# Side-chain substitutions in a nanobody against a bacterial SAM-dependent methyltransferase

The surface covered by the nanobody lay on a bacterial SAM-dependent methyltransferase, where several β-strands met neighbouring loops and helices. It combined a cluster of nonpolar side chains with exposed acidic and basic groups. All structures described here were computed models of the two proteins together, and every outcome was a prediction rather than a measurement.

Target sequence: MSGAPEEGTETLDELRAYDLKILQQRDGYRFSLDPLLLCAFSCLTEGGRGIDLGTGSGIIPLVLARRCPGSTFVGVEFQERMAHLAERNVHLNGLAERIAILREDVLGLRRRFPVSSFDLVLSNPPYRRRGTGKISPRAGRDDARHESTATLADFLESAKYLVKTTGRICFIYHPARLPELMAHAASLKLACLRLRLVHGTRTAPARMAMVEFAKGRRGDLEVLPPLVVRNDDYTYSAEVAELLGEYGPEGGYSTSEQ

Starting nanobody sequence: QVQLQESGGGLVQAGGSLRLSCAASGQTSRILMVGWFRQAPGKEREFVALIIIRPGVTYYADSVQGRFTISRDNAETTVYLQMNSLKPEDTAVYYCAALLIGASVNDEDNDYWGQGTQVTVSS

Computed backbone of the complex, before any changes:
């Protein structure tokens, strides 16, 4: 499985804080900071089993494998090209004994796994306009004709099926869709345990929301202190800089080579 | 193309043990996961156990948890189902099935199936 980027269509980027090298599409979907924030928000005990719904390049399983020694992961990706890219990234980083990539629609996972199989279910679902089934242009560049028909509700329902009663579901998604997400969670009898809003700067409106759910229990929602990405002078906040490793001698996150 | 061959079935008394084997041939390096399923007469096929070949993670139906163990050989061409503390309700035809890396989302070609091996638990 090739670890070299395809000329003209792929880049090889580094996440030095995690000792990871990541192949990405040059002109397609490229991961943002959001997967890293979701990984930091998520709790997985050592030796736990995680699954990432809509894994894209495999970034979430890769980061969590570095953060959580002894853990194992499944990354689920519908699109053949993206699933293959994720497999190459797993191999490139020497993580094939800890991460499996499954090319499957989230709607089909009941066929593959018994109920309550995972300690942690994560998703950064594709952004969809309500009721259309389309991926938003801002969420990705995929043509609507080549995407899964899975909705936000389908992602959450699949997550409920997969998560253990002792496990957690962690999503990152747009705050504008938070009422819809919460309504789906309530209809599925999922408890919402934690919410954290992500702001680009201290004065900007929230641009993302991270939410933790569980099945089979009750609990009061804890609204966590906001995550602010950048200081007023547009440097990364201390929290984000630590996630990216900007305080180390090797510097921080690199999105492409010069 | 992958072909699967089950073996190891038979008649055993309640409380006994059997070990089933699922030997794979063909493009075995492409096998992503192997599952065991069973079907009793007049019943629908049910999930028993699953192993993801890499990283070797296993999953079990509640009815067999703690009694059955799925495993693989070092060459990753044979998958085993060790069945301990067998009960009459474990009587069924046992099938192994494999899903390959990069398999289409089209259901008809996702899985390769063995022909099945009979397990009969007498009491």
């Amino acid at each position: 499985m090739s670890g070299a980027p395809e000329e003209g269509t792929e880049t090889l980027d580094e996440l030095r804080a995690y000792d990871l090298k990541i192949l990405q599409q040059r002109d397609g979907y490229r991961f943002s900071l959001d997967p890293l924030l979701l990984c930091a928000f998520s709790c997985l005990t050592e030796g736990g089993r995680g699954i990432d719904l809509g894994t894209g390049s495999g970034i979430i399983p890769l980061v969590l494998a570095r953060r959580c020694p002894g853990s194992t992961f499944v990354g689920v990706e519908f699109q053949e090209r993206m699933a293959h890219l994720a497999e190459r990234n797993v191999h490139l980083n020497g993580l094939a004994e800890r991460i499996a990539i499954l090319r499957e629609d989230v709607l089909g996972l009941r066929r593959r796994f018994p109920v309550s199989s995972f300690d942690l279910v994560l998703s950064n679902p594709p952004y969809r306009r309500r009721g259309t089934g389309k991926i938003s242009p801002r969420a990705g560049r995929d043509d609507a004709r080549h995407e899964s028909t899975a909705t936000l509700a389908d992602f959450l329902e699949s997550a409920k099926y997969l998560v253990k009663t002792t496990g957690r579901i962690c999503f990152i998604y747009h705050p504008a869709r938070l009422p819809e997400l919460m309504a789906h969670a309530a209809s599925l009898k999922l408890a919402c345990l934690r919410l954290r809003l992500v702001h680009g700067t201290r004065t900007a409106p929230a641009r993302m929301a991270m939410v933790e759910f569980a099945k089979g229990r009750r609990g009061d929602l804890e609204v966590l202190p906001p995550l602010v990405v950048r200081n007023d002078d547009y440097t990364y906040s201390a929290e984000v800089a630590e996630l990216l490793g900007e305080y180390g001698p090797e510097g921080g996150y690199s999105t492409s080579e010069q | 193309q992958v072909q699967l061959q089950e073996s190891g079935g038979g008649l055993v008394q309640a409380g006994g043990s059997l070990r089933l084997s699922c030997a794979a041939s063909g493009q075995t390096s492409r096998i992503l996961m192997v599952g065991w399923f069973r079907q009793a007469p007049g019943k629908e096929r049910e999930f028993v156990a699953l192993i993801i070949i890499r990283p070797g993670v296993t999953y079990y139906a509640d009815s067999v948890q703690g009694r059955f163990t799925i495993s693989r050989d070092n060459a990753e061409t044979t998958v085993y189902l060790q069945m301990n503390s067998l009960k009459p309700e474990d009587t069924a035809v046992y099938y192994c099935a494999a899903l390959l890396i990069g398999a289409s989302v089209n259901d008809e070609d996702n899985d390769y199936w063995g022909q099945g091996t009979q397990v009969t638990v007498s009491s």

Residues were numbered sequentially along each chain, without an antibody numbering scheme. In the starting model, the binder's CDR2 supplied most of the contacts, reaching from target Arg49 and Thr72 to Glu97 and the loop around Phe113. Framework residue Phe47 rested on target Pro114, and CDR3 met target Arg112 and Phe78. Each round made one substitution in the binder and compared it with the parent sequence, the best-ranked design up to that point.

## CDR2 at target Glu97 and the Phe113 loop

In round 1, R54L lowered computed binding. Arg54 in CDR2 had formed a salt bridge with target Glu97, whereas leucine lay against target Ala96. A small nonpolar contact was apparently a poor exchange for a charge pair, and arginine was retained.

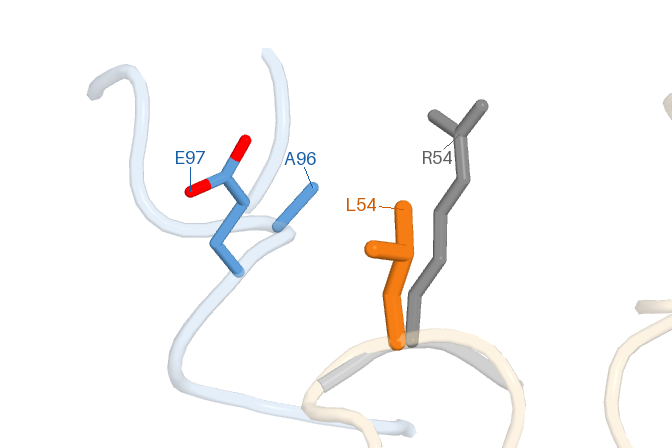
R54L beside target Ala96 and Glu97, with the old side chain in gray, the new one in orange and target residues in blue. Each close-up shows one of several predicted models, with close polar atoms joined by dashes; only those that persist from model to model count as bonds in the text.

Y59E, in round 2, was predicted to weaken binding greatly. Tyr59, also in CDR2, had packed against target Phe113, Pro114, Ser117 and Phe118, but the glutamate variant could not be placed on the target with confidence. Glutamate probably failed both to replace the ring's broad surface and to find compensation for burying its charge.

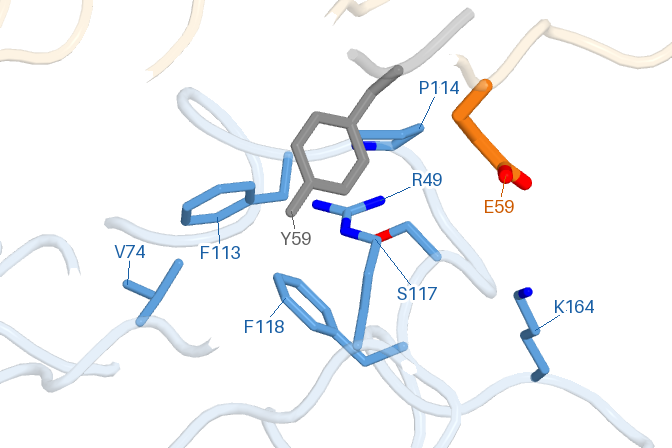
Y59E with target residues including Phe113, Pro114, Ser117 and Phe118.

Round 3 introduced Y59N, which also ranked far worse. With the ring's contacts removed, the position of the binder again became uncertain. Since asparagine is neutral, charge alone could not explain both losses, and the shared absence of a large aromatic side chain was the likelier cause.

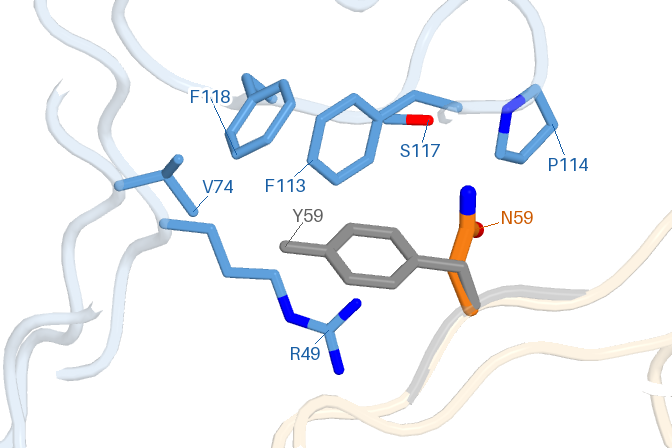
Y59N laid onto the earlier design's pose, near target Phe113, Pro114, Ser117 and Phe118.

## CDR3 near target Glu87 and Arg103

G102D left computed binding essentially unchanged in round 4. Gly102 in CDR3 had only grazed target Arg103, and aspartate made no consistent contact with the target. The nearby positive charge thus yielded no salt bridge, and the parent sequence kept its glycine.

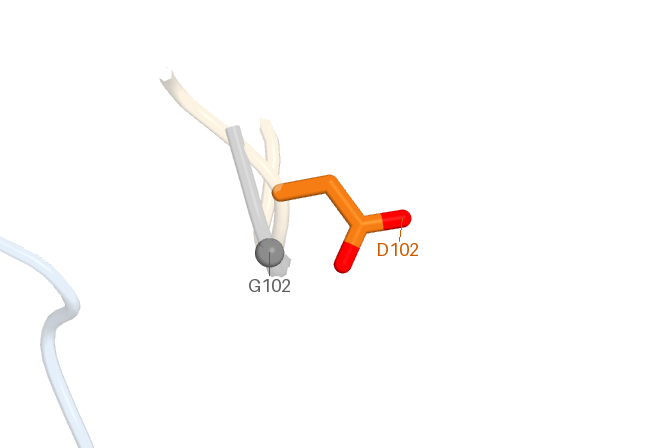
G102D, with no target residue close enough to be drawn.

In round 5, I101F ranked about level with the parent sequence. The binder's Ile101, in CDR3, had made only a marginal contact with target Glu87, while phenylalanine packed against target His84, Glu87 and Ile101. Covering this partly polar surface may have cost as much in displaced water as it returned in packing. The substitution was not adopted.

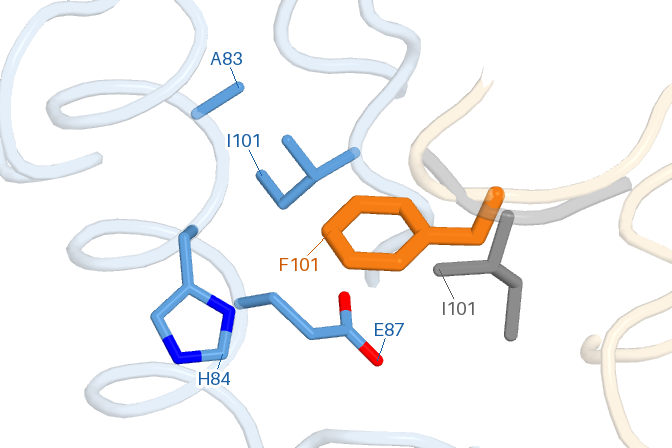
I101F with target Ala83, His84, Glu87 and Ile101.

## CDR2 at target Phe113 and Glu97

Computed binding fell sharply with L50Y in round 6. Leu50 in CDR2 had rested on target Phe113, as did the binder's Ile52 and Tyr59, and the tyrosine variant gave no reliable binding geometry. A larger, rigid ring with a hydroxyl group may have been difficult to fit into this shared nonpolar contact.

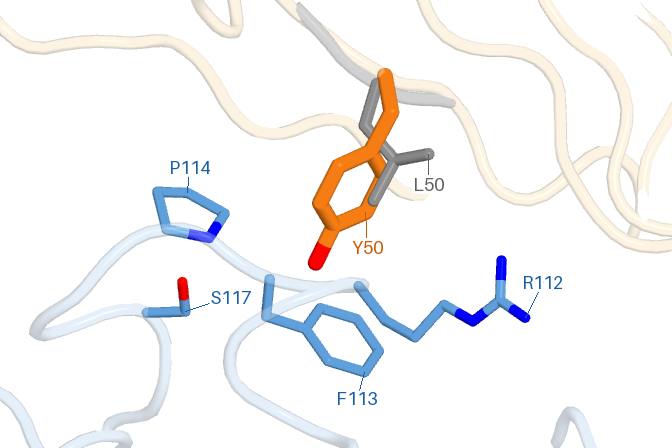
L50Y laid onto the earlier design's pose, near target Arg112, Phe113, Pro114 and Ser117.

The substitution in round 7, R54F, produced a large predicted loss. It removed the salt bridge to target Glu97, and no trustworthy pose emerged. Like leucine, phenylalanine could not pair with a carboxylate, and its rigid bulk may have made matters worse.

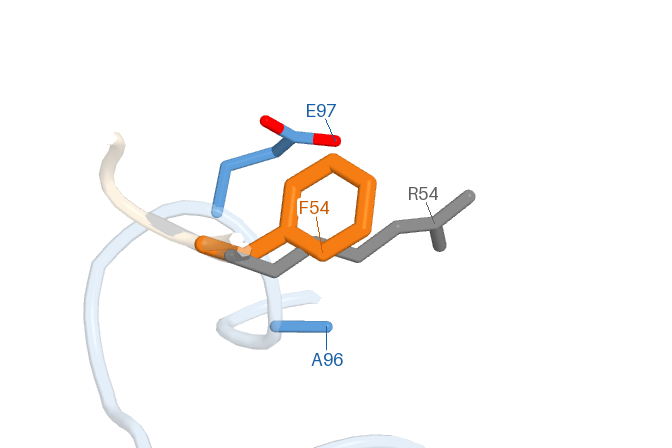
R54F with target Ala96 and Glu97.

R54W likewise underperformed by a wide margin in silico in round 8. Tryptophan could not reproduce the charge pair with target Glu97, and the modelled placement was again unreliable. Together, the three replacements suggested that position 54 favored a flexible, positively charged side chain over a hydrophobic one.

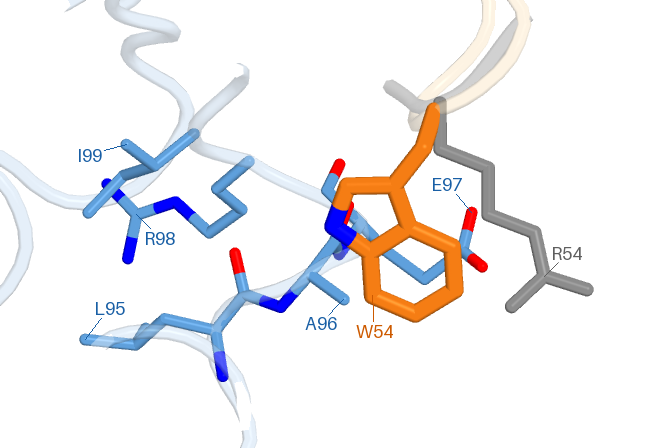
R54W laid onto the earlier design's pose, beside target Leu95 through Ile99.

## The contacts around target Arg112 and Arg49

In round 9, N110Y raised computed binding, and the variant became the parent sequence. Asn110 in CDR3 had lacked a stable partner on the target, and tyrosine only brushed target Arg112. Meanwhile, the binder's Asp111 lost its salt bridge to that arginine. Aromatic rings can interact favorably with arginine, but so light a contact did not account for the gain.

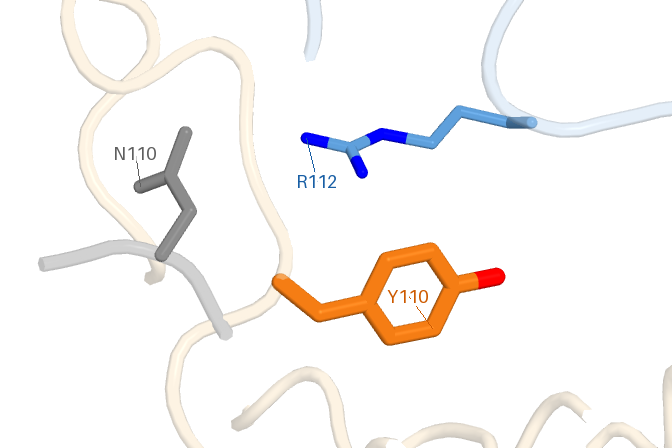
N110Y near target Arg112, with the old binder laid onto the new pose.

T58F ranked far worse than the new parent sequence in round 10. Thr58 in CDR2 had formed a hydrogen bond to target Arg49 through its backbone, and phenylalanine preserved it. The contacts therefore left the loss unexplained, although the smaller, β-branched threonine may have supported the local shape of the binder.

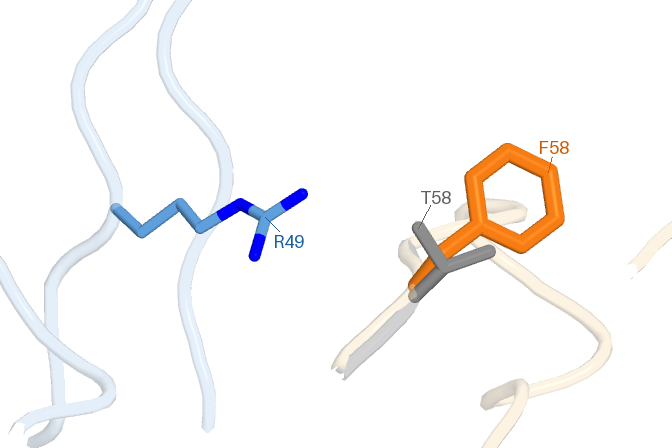
T58F beside target Arg49.

Round 11 brought V57N, which was predicted to strengthen binding. Val57 in CDR2 had packed against target Arg49 and Thr72. Asparagine kept the Arg49 contact and formed a hydrogen bond to Thr72, although the binder's Pro55 no longer packed against target Glu97. A small amide seemed to suit these polar neighbours better than valine, and V57N joined N110Y in the parent sequence.

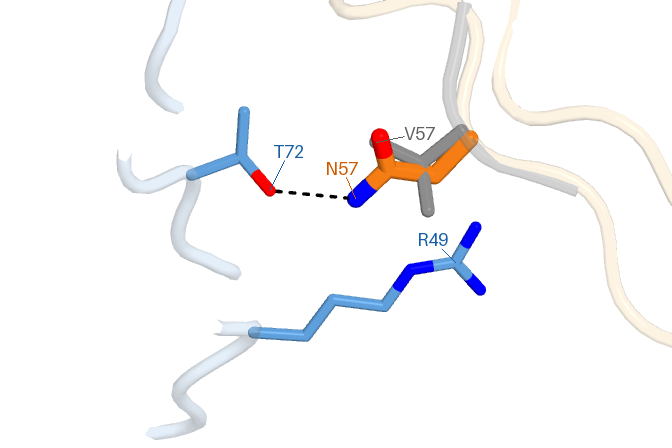
V57N with target Arg49 and Thr72.

## CDR3 and CDR1 along target Leu102 to Glu104

With G102T, in round 12, computed binding went down. The binder's Gly102 had lightly touched target Glu87 and Arg103, whereas threonine held no persistent contact. Binder Met33 gained packing against target Arg112, but the variant still ranked lower. Because aspartate had been tolerated in an earlier parent sequence, a strict need for glycine was unlikely, and threonine's β-branching may instead have constrained the loop.

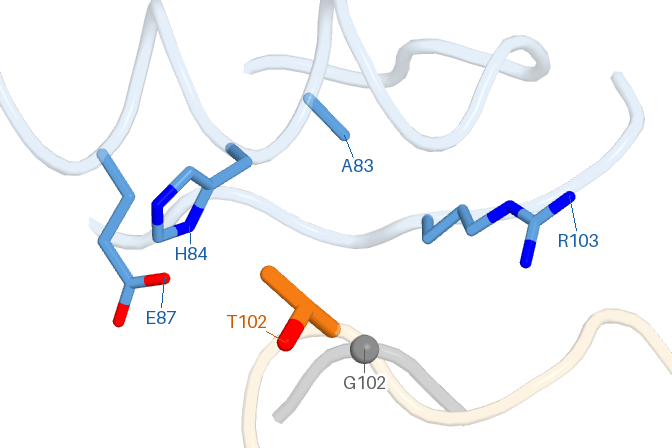
G102T with target Ala83, His84, Glu87 and Arg103.

L32I gave a large predicted loss in round 13. Leu32 in CDR1 had packed against target Leu102, but isoleucine made only glancing contacts with target Ile101 and Leu102. The two side chains are isomers of similar hydrophobicity, so the result pointed to shape: moving the branch closer to the backbone probably loosened the fit.

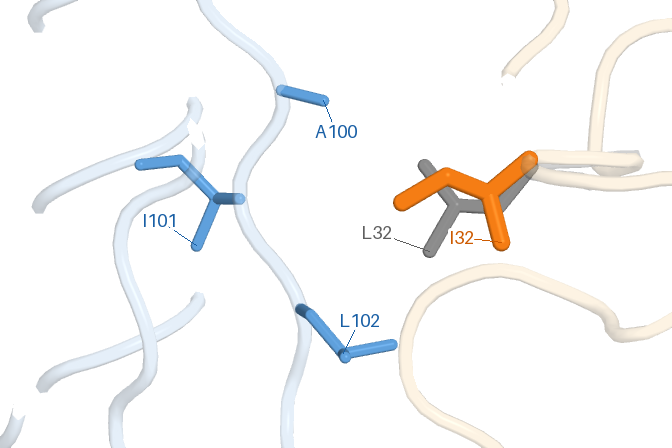
L32I with target Ala100, Ile101 and Leu102.

In round 14, V105R was predicted to weaken binding severely. Val105 in CDR3 had lain against target Phe78, Arg103 and Glu104, and the arginine variant had no dependable modelled position. A long, charged side chain may have crowded a site that suited valine, or been repelled by target Arg103.

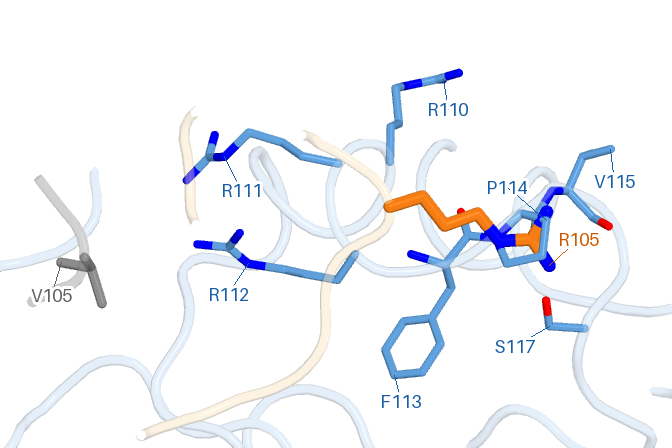
V105R laid onto the earlier design's pose, with target residues including Arg110, Arg111, Arg112 and Phe113.

## CDR2 at target Arg98 and Ser117

P55I outperformed the parent sequence in silico in round 15 and was carried forward. Pro55 in CDR2 had packed against target Thr72 and Arg98, while isoleucine lay along target Glu97, Arg98, Ile99 and Ala100. The adjacent binder residue, Arg54, also gained a salt bridge to target Glu87 and a hydrogen bond to target His91. Replacing proline may have both extended the packing and freed the loop to reposition the arginine, though these effects could not be separated.

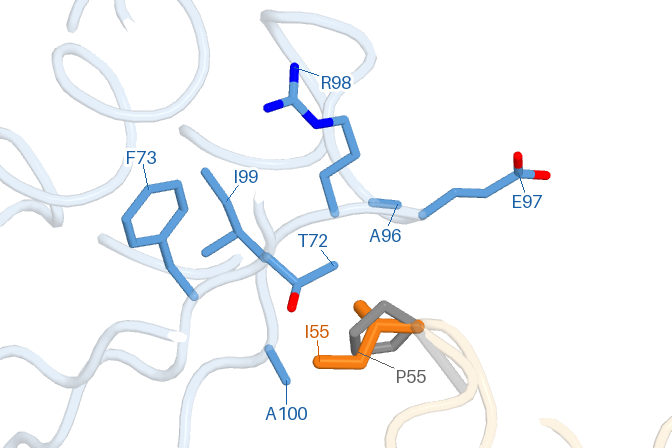
P55I with target Thr72, Phe73 and Ala96 through Ala100.

Y59W made no appreciable difference to computed binding in round 16. Tryptophan preserved tyrosine's packing against target Phe113, Pro114, Ser117 and Phe118, and exchanged its contact with target Arg49 for a hydrogen bond to the Ser117 backbone. Binder Met33 also came to rest on target Phe113. Set beside the glutamate and asparagine results, this suggested that a large aromatic face mattered more than the particular ring. Tyrosine was retained.

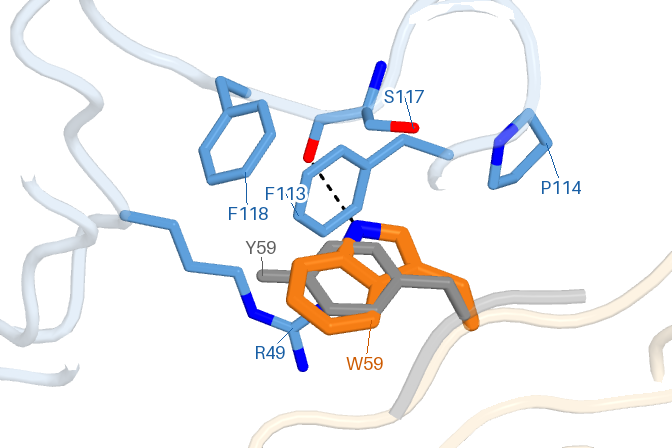
Y59W with target Arg49, Phe113, Pro114, Ser117 and Phe118.

## The resulting interface and the target's preferences

The best design overall carried P55I+V57N+N110Y. It ranked far better than the starting nanobody, and its interface was predicted with confidence.

Final nanobody sequence: QVQLQESGGGLVQAGGSLRLSCAASGQTSRILMVGWFRQAPGKEREFVALIIIRIGNTYYADSVQGRFTISRDNAETTVYLQMNSLKPEDTAVYYCAALLIGASVNDEDYDYWGQGTQVTVSS

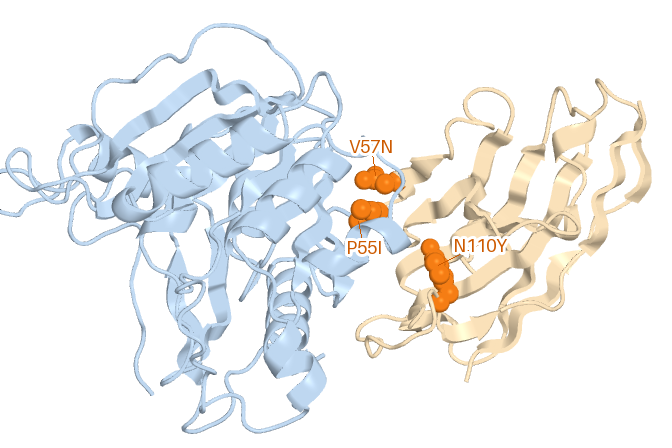
The whole final complex, with the target in pale blue, the binder in pale orange and the side chains that differ from the start as orange spheres.

The predictions favored an interface carried mainly by CDR2. Against the target's Phe113 loop, they called for a large aromatic residue at binder position 59 and for leucine over tyrosine at 50. Binder Phe47, Ile52 and Leu99 added packing on target Pro114, Phe113 and Arg112, respectively, but were never varied. Arginine was preferred at 54, where it finally engaged target Glu87 and His91. Isoleucine at 55 supplied packing along target Glu97 to Ala100, asparagine at 57 supplied a hydrogen bond to target Thr72, and threonine was preferred to phenylalanine at 58.

Outside CDR2, the models favored leucine at binder position 32 against target Leu102, a compact valine at 105 against target Arg103 and Glu104, and, for unclear reasons, tyrosine at 110. They argued against hydrophobic replacements at 54, smaller polar or acidic residues at 59, added aromatic bulk at 50 or 58, β-branching at 32 or 102, and arginine at 105. Additional contacts alone did not ensure a predicted gain, and the preferred side chains generally matched the shape and polarity of the target surface they faced.